The target is a bacterial cold shock domain-containing protein.

Target sequence: MPHPGRERGLVKWFDRRKHYGFIVRAGKPEIYVHRSAIQGQRLPRPGDLVEFSVEESARGPAAVEVSLIATGAEAAA

Starting nanobody (VHH), numbered sequentially along the chain: EVQLVESGGGLVQAGESLRLSCAASGSLSNFLILGWYRQPPGKQREGVAAILLNGKLNYAESVKGRFAISKANAKNTVYLQMNSLRPEDTAVYYCKVDAPYSDYWGQGTQVTVSS

Computed backbone of the complex, before any changes:
Amino acid sequence: MPHPGRERGLVKWFDRRKHYGFIVRAGKPEIYVHRSAIQGQRLPRPGDLVEFSVEESARGPAAVEVSLIATGAEAAA
Amino acid sequence: EVQLVESGGGLVQAGESLRLSCAASGSLSNFLILGWYRQPPGKQREGVAAILLNGKLNYAESVKGRFAISKANAKNTVYLQMNSLRPEDTAVYYCKVDAPYSDYWGQGTQVTVSS
């Protein structure tokens, strides 16, 4: 269960060299994530299930306090 | 809130097939992961198959080539086609829906495969 005030999405891609990527959301536009907003040492991989809060900025919404819930390989396998 | 009801379980002999259904009381258009899990006797629940929002299908190694997950959006139903069943596939099978703000579990359906 997601924590109150947070939502979940699936990592679309993450560029390790540029330190940013995007998370797809069900029924909403995909959302930007910077490495600095990701908790832990493991970098996001496509298909990871993540939980995050949304922070609004002049450049649009961004995912913050991003934590891994399950890797794509672990989702129902 | 979504309610999930599994059906299609039963007793079959090794080598036979079953198709499980998971009927959702609401739309499945807002899912992140649609999945089937199973709990074998005396063991912890384990993942079997999933459909991710990006369309990718995931399978446990032990069921690859034998099981196929699918969905029918018009019927709000998720399926698990189980072919070439083995005694070790004996378990209670559960469907699960991961949504952005909640997840939902069905109550389960028993599958028993005799040798």
């Amino acid at each position: 269960m997601p924590h109150p005030g947070r939502e979940r999405g699936l990592v679309k891609w993450f560029d390790r060299r540029k330190h940013y990527g995007f998370i797809v959301r069900a029924g909403k536009p995909e959302i930007y994530v910077h490495r600095s907003a990701i908790q832990g040492q493991r970098l996001p991989r496509p298909g990871d299930l993540v939980e995050f809060s949304v922070e609004e900025s002049a450049r649009g919404p961004a995912a913050v306090e991003v934590s891994l819930i399950a890797t794509g390989a672990e989702a129902a396998a | 809130e979504v309610q999930l009801v599994e059906s299609g379980g039963g007793l079959v002999q090794a080598g036979e097939s079953l198709r499980l259904s998971c009927a959702a009381s609401g739309s499945l258009s807002n899912f992140l992961i649609l999945g089937w899990y199973r709990q074998p006797p005396g063991k912890q629940r384990e993942g079997v198959a999933a459909i991710l929002l990006n369309g990718k299908l995931n399978y446990a190694e032990s069921v690859k080539g034998r099981f196929a997950i699918s969905k029918a959006n018009a019927k709000n139903t998720v399926y698990l086609q189980m072919n070439s069943l083995r005694p070790e596939d004996t378990a209670v099978y559960y469907c699960k829906v991961d949504a952005p703000y909640s997840d939902y579990w069905g109550q389960g359906t028993q599958v028993t495969v005799s040798s």

All structures and effects on binding described here are computed, and none has been measured.

## Step 1: positions 54, 98 and 102

Asn54→Asp + Asp98→Ile + Ser102→Ala is predicted to stabilize the complex greatly, and this variant becomes the current lead. In the binder's CDR3, Asp98 only grazes target Arg8, whereas Ile98 packs against target Leu49, a suitably nonpolar partner that binder Ile33 now ceases to touch. Ser102 has marginal contact with target Met1 and Pro2; in the variant, Ala102 and nearby Ala99 both gain backbone hydrogen bonds to target Arg8. Position 54 in CDR2 makes no steady contact in either form. This step alone cannot apportion the gain among the mutations.

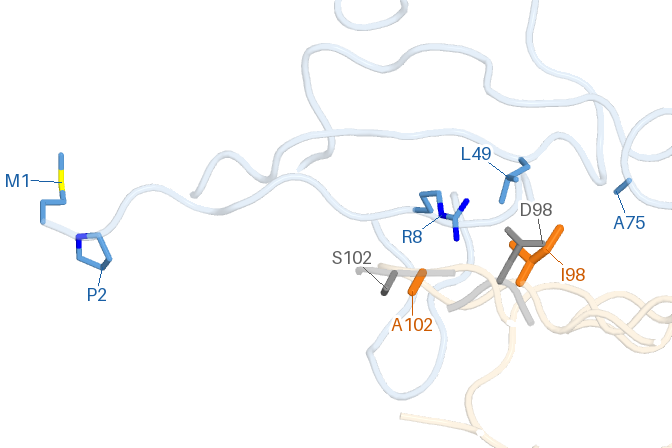
Asp98→Ile + Ser102→Ala beside target Met1, Pro2, Arg8 and Leu49, with old side chains gray, new ones orange and target residues blue. Each close-up shows one of several predicted models, with close polar atoms joined by dashes; some don't hold up in repeat predictions, and the text doesn't count them.

## Step 2: position 53

With Leu53→Ile the modelled interface improves, and the mutation is carried forward. In CDR2, leucine rests on target Val24 alone, while isoleucine also reaches Leu10 and Ala26. Branching closer to the backbone appears to fit this hydrophobic patch better at no change in size.

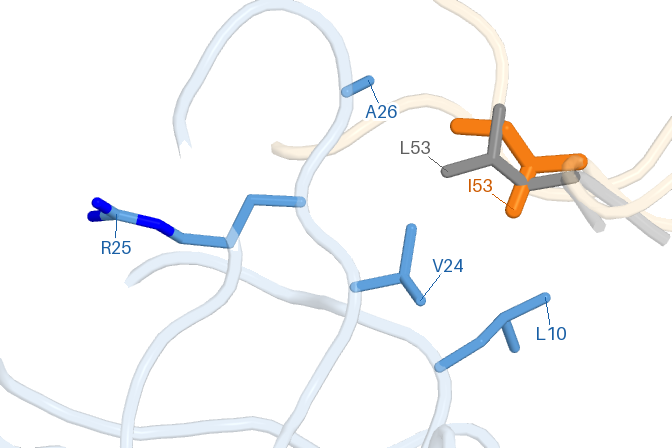
Leu53→Ile with target Leu10, Val24 and Ala26.

## Step 3: position 103

Asp103→Glu is predicted to be damaging and is not kept. Both acids form a salt bridge with target Arg8, but with glutamate the backbones of binder Ala99 and Ala102 lose their hydrogen bonds to that arginine. The extra methylene may hold Arg8 where the rest of the loop cannot engage it.

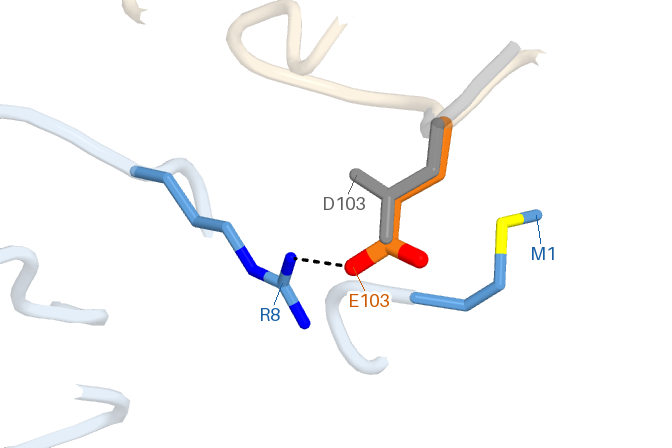
Asp103→Glu with target Met1 and Arg8.

## Step 4: position 99

The modelled interaction gets weaker with Ala99→His, so alanine stays. The backbone hydrogen bond to target Arg8 persists, and the imidazole adds no contact. Elsewhere, binder Asn58 loses its packing against target Ala76. The larger side chain may shift how the nanobody sits, though the local contacts do not explain the result.

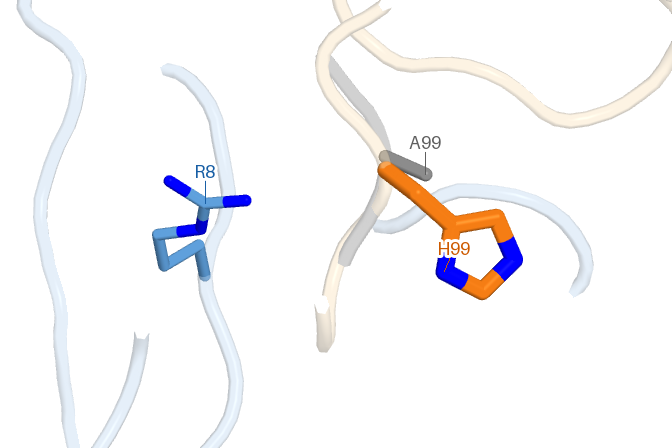
Ala99→His next to target Arg8.

## Step 5: positions 101 to 103

Tyr101→Gly + Ala102→Ile + Asp103→Ile is predicted to destabilize the complex severely and is discarded. In the current lead, Tyr101 lies against target Glu7 and hydrogen-bonds to Lys28, Ala102 contacts target Met1 and Arg8, and Asp103 pairs with that same arginine. The variant cannot be placed reliably on the target, so its contacts are unknown. Removing both the aromatic ring and the negative charge plausibly undermines CDR3, but no single mutation can be blamed.

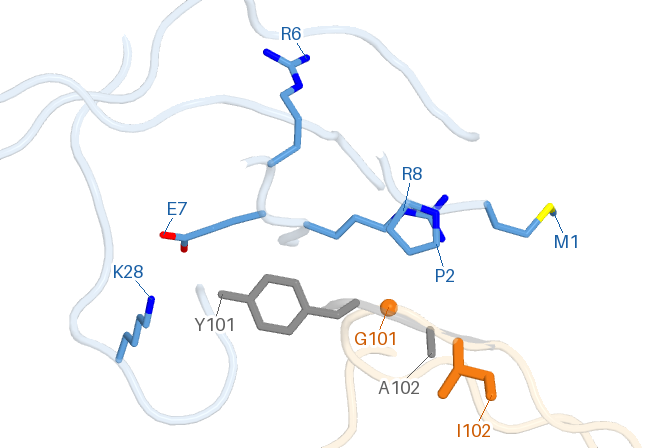
Tyr101→Gly + Ala102→Ile with target Met1, Glu7, Arg8 and Lys28.

## Step 6: position 103

Asp103→Trp is predicted to be highly damaging, and the current lead stands. Tryptophan cannot replace the salt bridge to target Arg8, and no dependable binding geometry emerges. Together with the glutamate result, this suggests that the site needs a side chain that is both short and acidic.

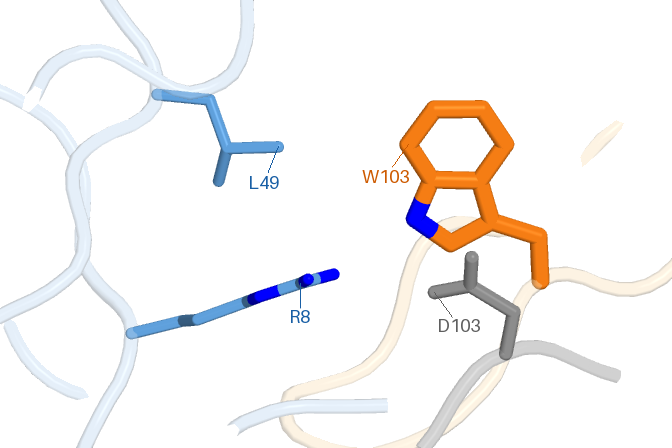
Asp103→Trp with target Arg8 and Leu49.

## Step 7: positions 32, 98 and 100

The modelled interface deteriorates sharply with Leu32→Gln + Ile98→Val + Pro100→Ile, which is dropped. In the current lead, Leu32 covers target Arg8 and Gly9, Ile98 meets target Leu49, and Pro100 touches target Ala26 while forming a main-chain hydrogen bond with Arg8. The variant's placement is uncertain. Added polarity at 32, shorter reach at 98 and loss of proline's rigidity could each contribute.

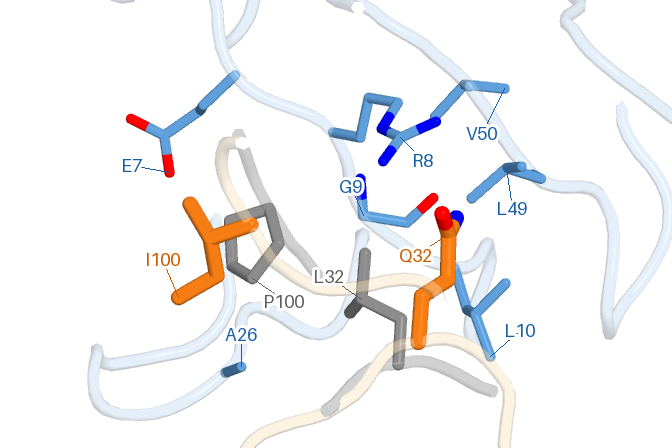
Leu32→Gln + Pro100→Ile laid onto the earlier design's pose, with target Arg8, Gly9 and Ala26.

## Step 8: positions 58, 98 and 101

Asn58→Gln + Ile98→Asp + Tyr101→Arg makes the modelled interaction much weaker and is rejected. In the current lead, Asn58 hydrogen-bonds to the backbone of target Gly72 and touches Ala76. The mutations lengthen that amide, put a charge where isoleucine meets target Leu49, and replace the hydrogen-bond partner of target Lys28 with a cation. Any of these could be costly, and there is no trustworthy arrangement of the complex to inspect.

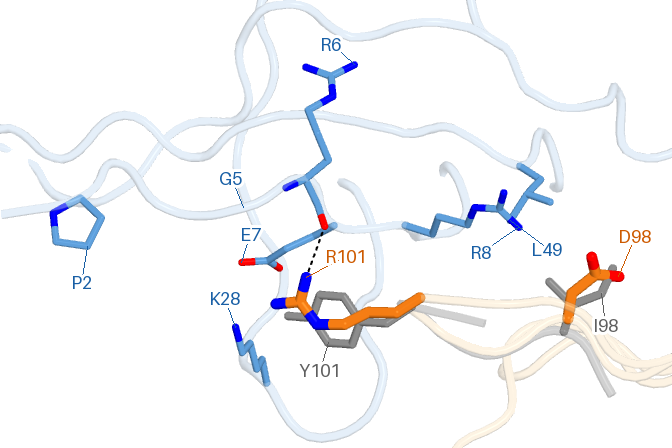
Ile98→Asp + Tyr101→Arg with target Glu7, Arg8, Lys28 and Leu49.

## Step 9: position 33

Ile33→Arg is predicted to destabilize the complex strongly, so isoleucine is retained. This CDR1 residue gives up its packing on target Leu10, and the arginine instead hydrogen-bonds to the backbone of target Gly47 and touches Ala75. Binder Tyr101 gains contact with target Pro2 but loses its hydrogen bond to Lys28. Binder Pro100 loses its main-chain bond with target Arg8, and binder Ala50 leaves target Ala76. Such scattered losses suggest that accommodating a long, charged side chain here displaces the wider interface.

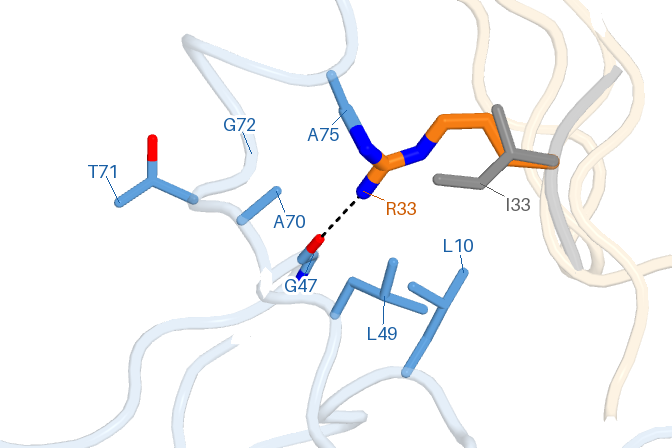
Ile33→Arg with target Leu10, Gly47 and Ala75.

## Step 10: positions 33, 98 and 101

Ile33→Met + Ile98→Asp + Tyr101→Arg is predicted to be very damaging and is not adopted. The replaced residues contact target Leu10, Leu49, and Glu7 and Lys28, respectively, and the variant finds no well-defined position. Methionine preserves hydrophobic character, so the charged mutations shared with step 8 are the likelier cause, although neither step separates them.

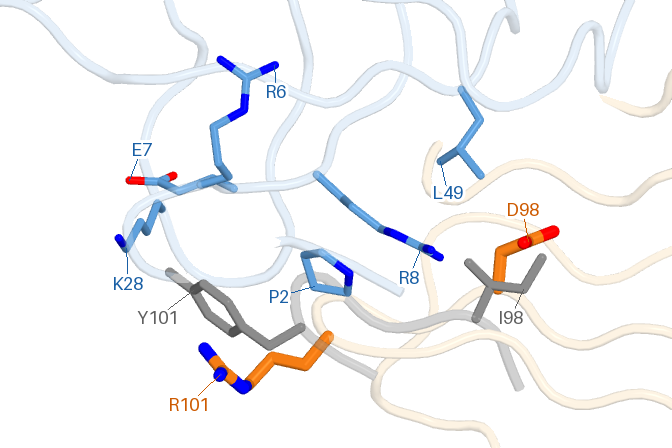
Ile98→Asp + Tyr101→Arg near target Arg6, Glu7, Lys28 and Leu49.

## Step 11: position 31

With Phe31→Asp the modelled interaction gets far weaker, and phenylalanine stays. Phe31 only brushes target Ala26, yet the variant cannot be positioned with confidence. Direct contacts do not account for so large an effect; the ring may instead support the shape of CDR1.

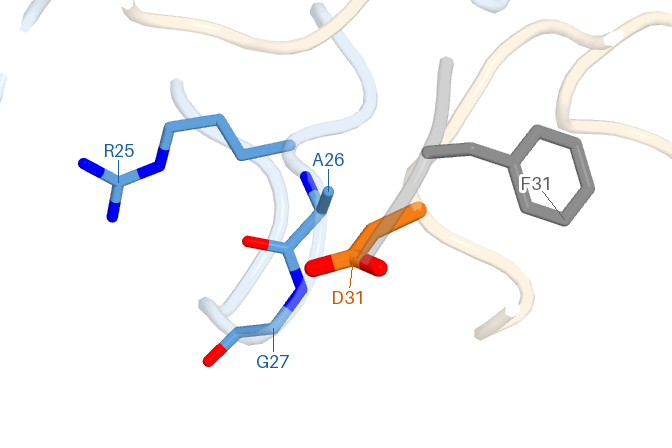
Phe31→Asp laid onto the earlier design's pose, with target Arg25, Ala26 and Gly27.

## Step 12: position 101

Tyr101→Arg alone is predicted to destabilize the complex and is set aside. Arginine trades the tyrosine's packing on target Glu7 and hydrogen bond to Lys28 for a hydrogen bond to the backbone of target Arg6, apparently a poor exchange. The penalty is smaller than in steps 8 and 10, implying that the other mutations there add to it.

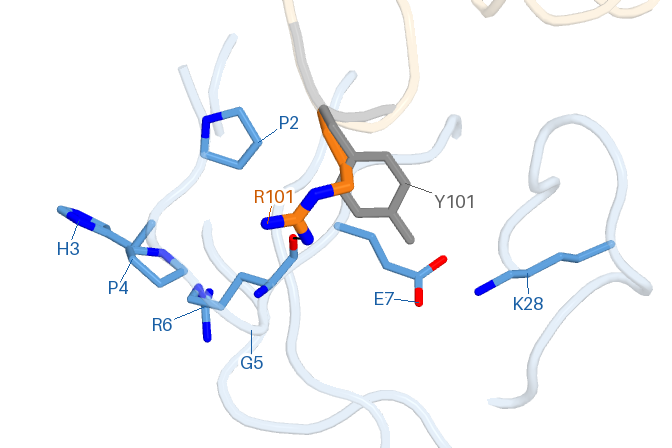
Tyr101→Arg with target Arg6, Glu7 and Lys28.

## Step 13: position 58

Asn58→Ile is predicted to be advantageous and joins the current lead. The hydrogen bond to the backbone of target Gly72 disappears, but isoleucine packs against both Gly72 and Ala76. This helical surface of small residues seems better served by nonpolar coverage than by an amide. Binder Tyr37 also gains contact with target Ala76, and binder Leu32 with target Arg25 and Ala26.

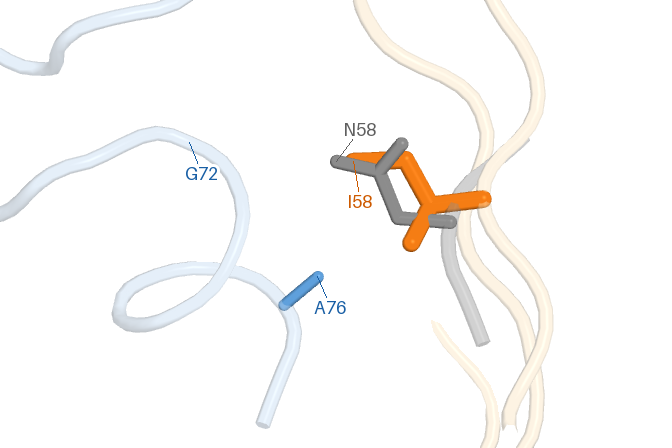
Asn58→Ile with target Gly72 and Ala76.

## Step 14: position 52

Leu52→Ile is predicted to be tolerated, with no clear gain, so the current lead is unchanged. Leucine packs against target Leu10, which isoleucine scarcely reaches. Binder Ile33 picks up target Ala75, while binder Leu32 loses target Arg25. Either these changes offset each other, or packing from position 52 contributes little.

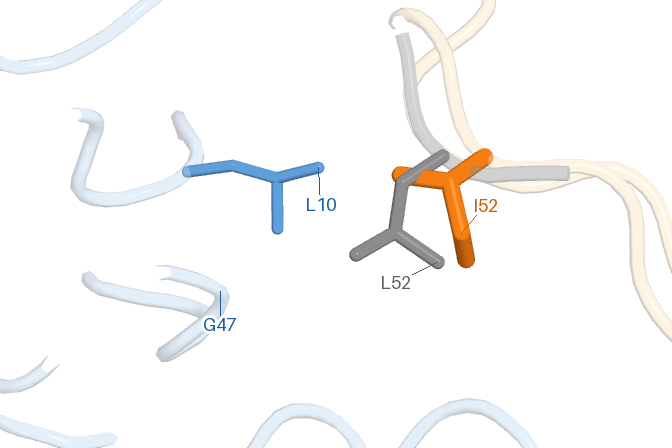
Leu52→Ile with target Leu10 and Gly47.

## Step 15: position 52

The modelled interface improves with Leu52→Gly, which is carried forward. Glycine gives up the contact with target Leu10 and makes no steady replacement. However, binder Ser29 gains a main-chain hydrogen bond with target Gly27, and binder Tyr101 extends its packing to target Arg6. Removing bulk that both leucine and isoleucine carry may let the other loops settle more closely on the target.

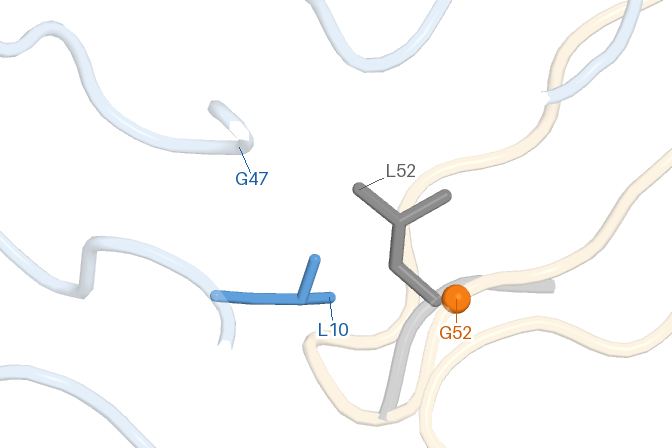
Leu52→Gly with target Leu10 and Gly47.

## Step 16: position 101

Tyr101→Glu weakens the modelled interaction and is not kept. Packing on target Arg6 and Glu7 and the hydrogen bond to Lys28 give way to a glancing contact with target Arg8. Since both arginine and glutamate fall short, the site appears to favor tyrosine's flat ring and hydroxyl over a charge of either sign.

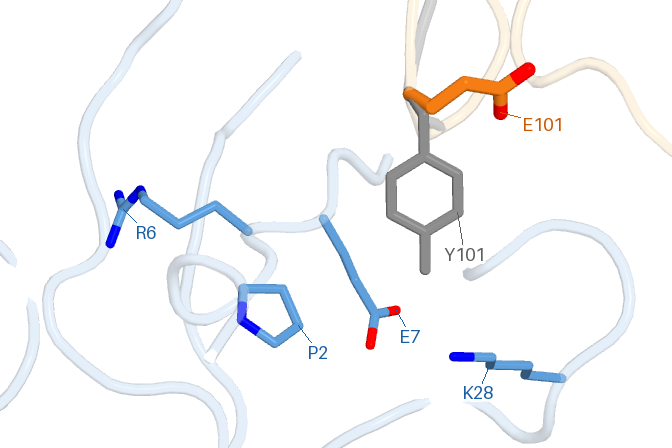
Tyr101→Glu with target Arg6, Glu7 and Lys28.

## Step 17: position 98

Ile98→Asp, a return to the starting residue, is predicted to be severely damaging, and isoleucine remains. A carboxylate is a poor substitute for hydrocarbon against target Leu49, and the variant has no reliable binding orientation. This isolates the importance of Ile98 in the current lead and supports a role for this position in steps 1, 8 and 10.

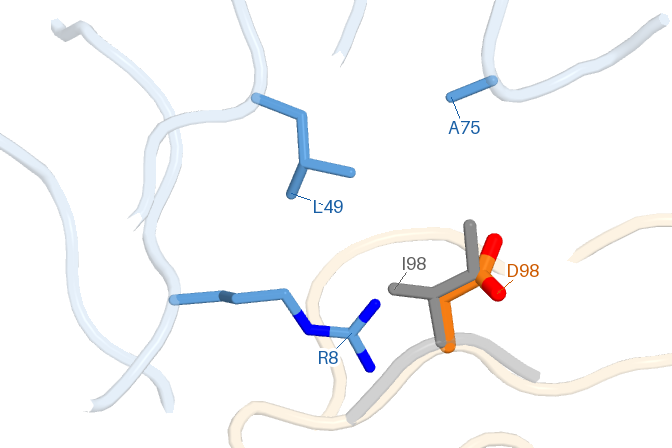
Ile98→Asp laid onto the earlier design's pose, with target Arg8, Leu49 and Ala75.

## Step 18: position 102

Ala102→Asp leaves the modelled interaction about as strong as before, and the current lead keeps alanine. Both residues touch target Met1 and hydrogen-bond to target Arg8 through their backbone. That bond requires no particular side chain, which probably explains why another small residue fits.

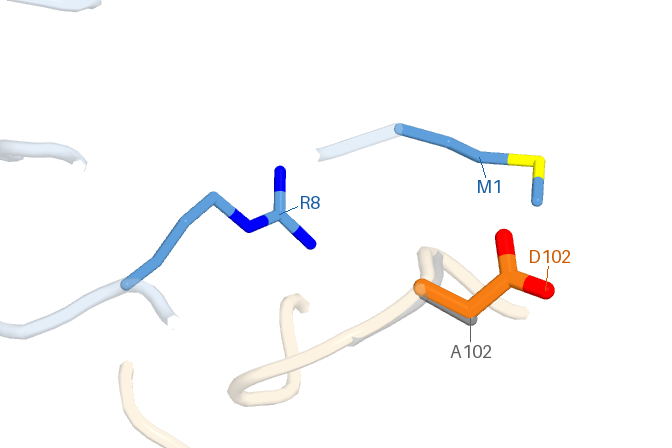
Ala102→Asp with target Met1 and Arg8.

## Step 19: position 32

With Leu32→Phe the modelled interface deteriorates greatly, and the mutation is rejected. Leu32 nestles among target Arg8, Gly9, Leu10 and Ala26, whereas the phenylalanine variant yields no credible placement. The rigid, larger ring probably does not fit this site, despite being hydrophobic.

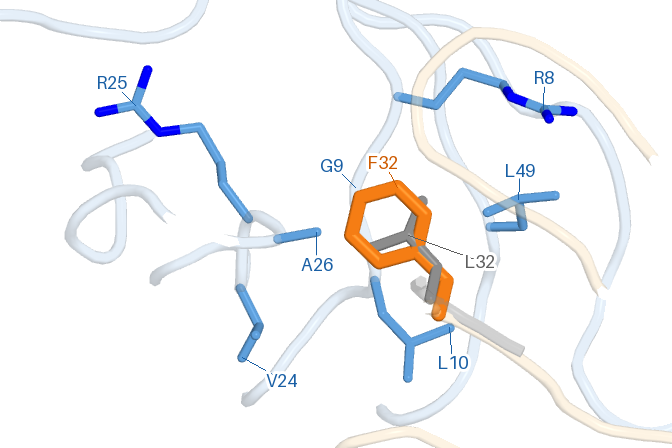
Leu32→Phe with target Arg8, Gly9, Leu10 and Ala26.

## Final design and target preferences

The best design is the lead from step 15, which carries Leu52→Gly + Leu53→Ile + Asn54→Asp + Asn58→Ile + Asp98→Ile + Ser102→Ala. Its interface is modelled with confidence, and its predicted interaction is far stronger than that of the starting nanobody.

Final sequence: EVQLVESGGGLVQAGESLRLSCAASGSLSNFLILGWYRQPPGKQREGVAAIGIDGKLIYAESVKGRFAISKANAKNTVYLQMNSLRPEDTAVYYCKVIAPYADYWGQGTQVTVSS

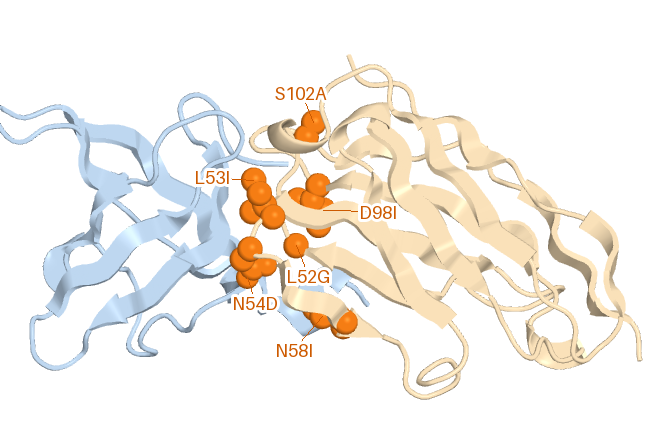
The whole final complex, with the target pale blue, the binder pale orange and side chains that differ from the start as orange spheres.

The predictions favor medium-sized aliphatic side chains over the target's nonpolar surfaces. Binder Leu32, Ile33 and Ile53 gather around target Leu10, and binder Ile98 meets target Leu49. Binder Ile58 joins Tyr37 and Ala50 on the target helix around Ala76.

They also favor a CDR3 that holds target Arg8 through backbone hydrogen bonds from Ala99, Pro100 and Ala102 and a salt bridge from the short Asp103, while Tyr101 engages target Arg6, Glu7 and Lys28. Small residues are preferred at binder positions 52 and 99, and position 102 accepts alanine or aspartate.

The binder changes predicted to be worth avoiding are arginine at 33, aspartate at 98, either charge at 101, an aromatic ring at 32 and a longer or bulkier residue at 103. Phenylalanine is also strongly favored over aspartate at 31, even though it makes little direct contact with the target.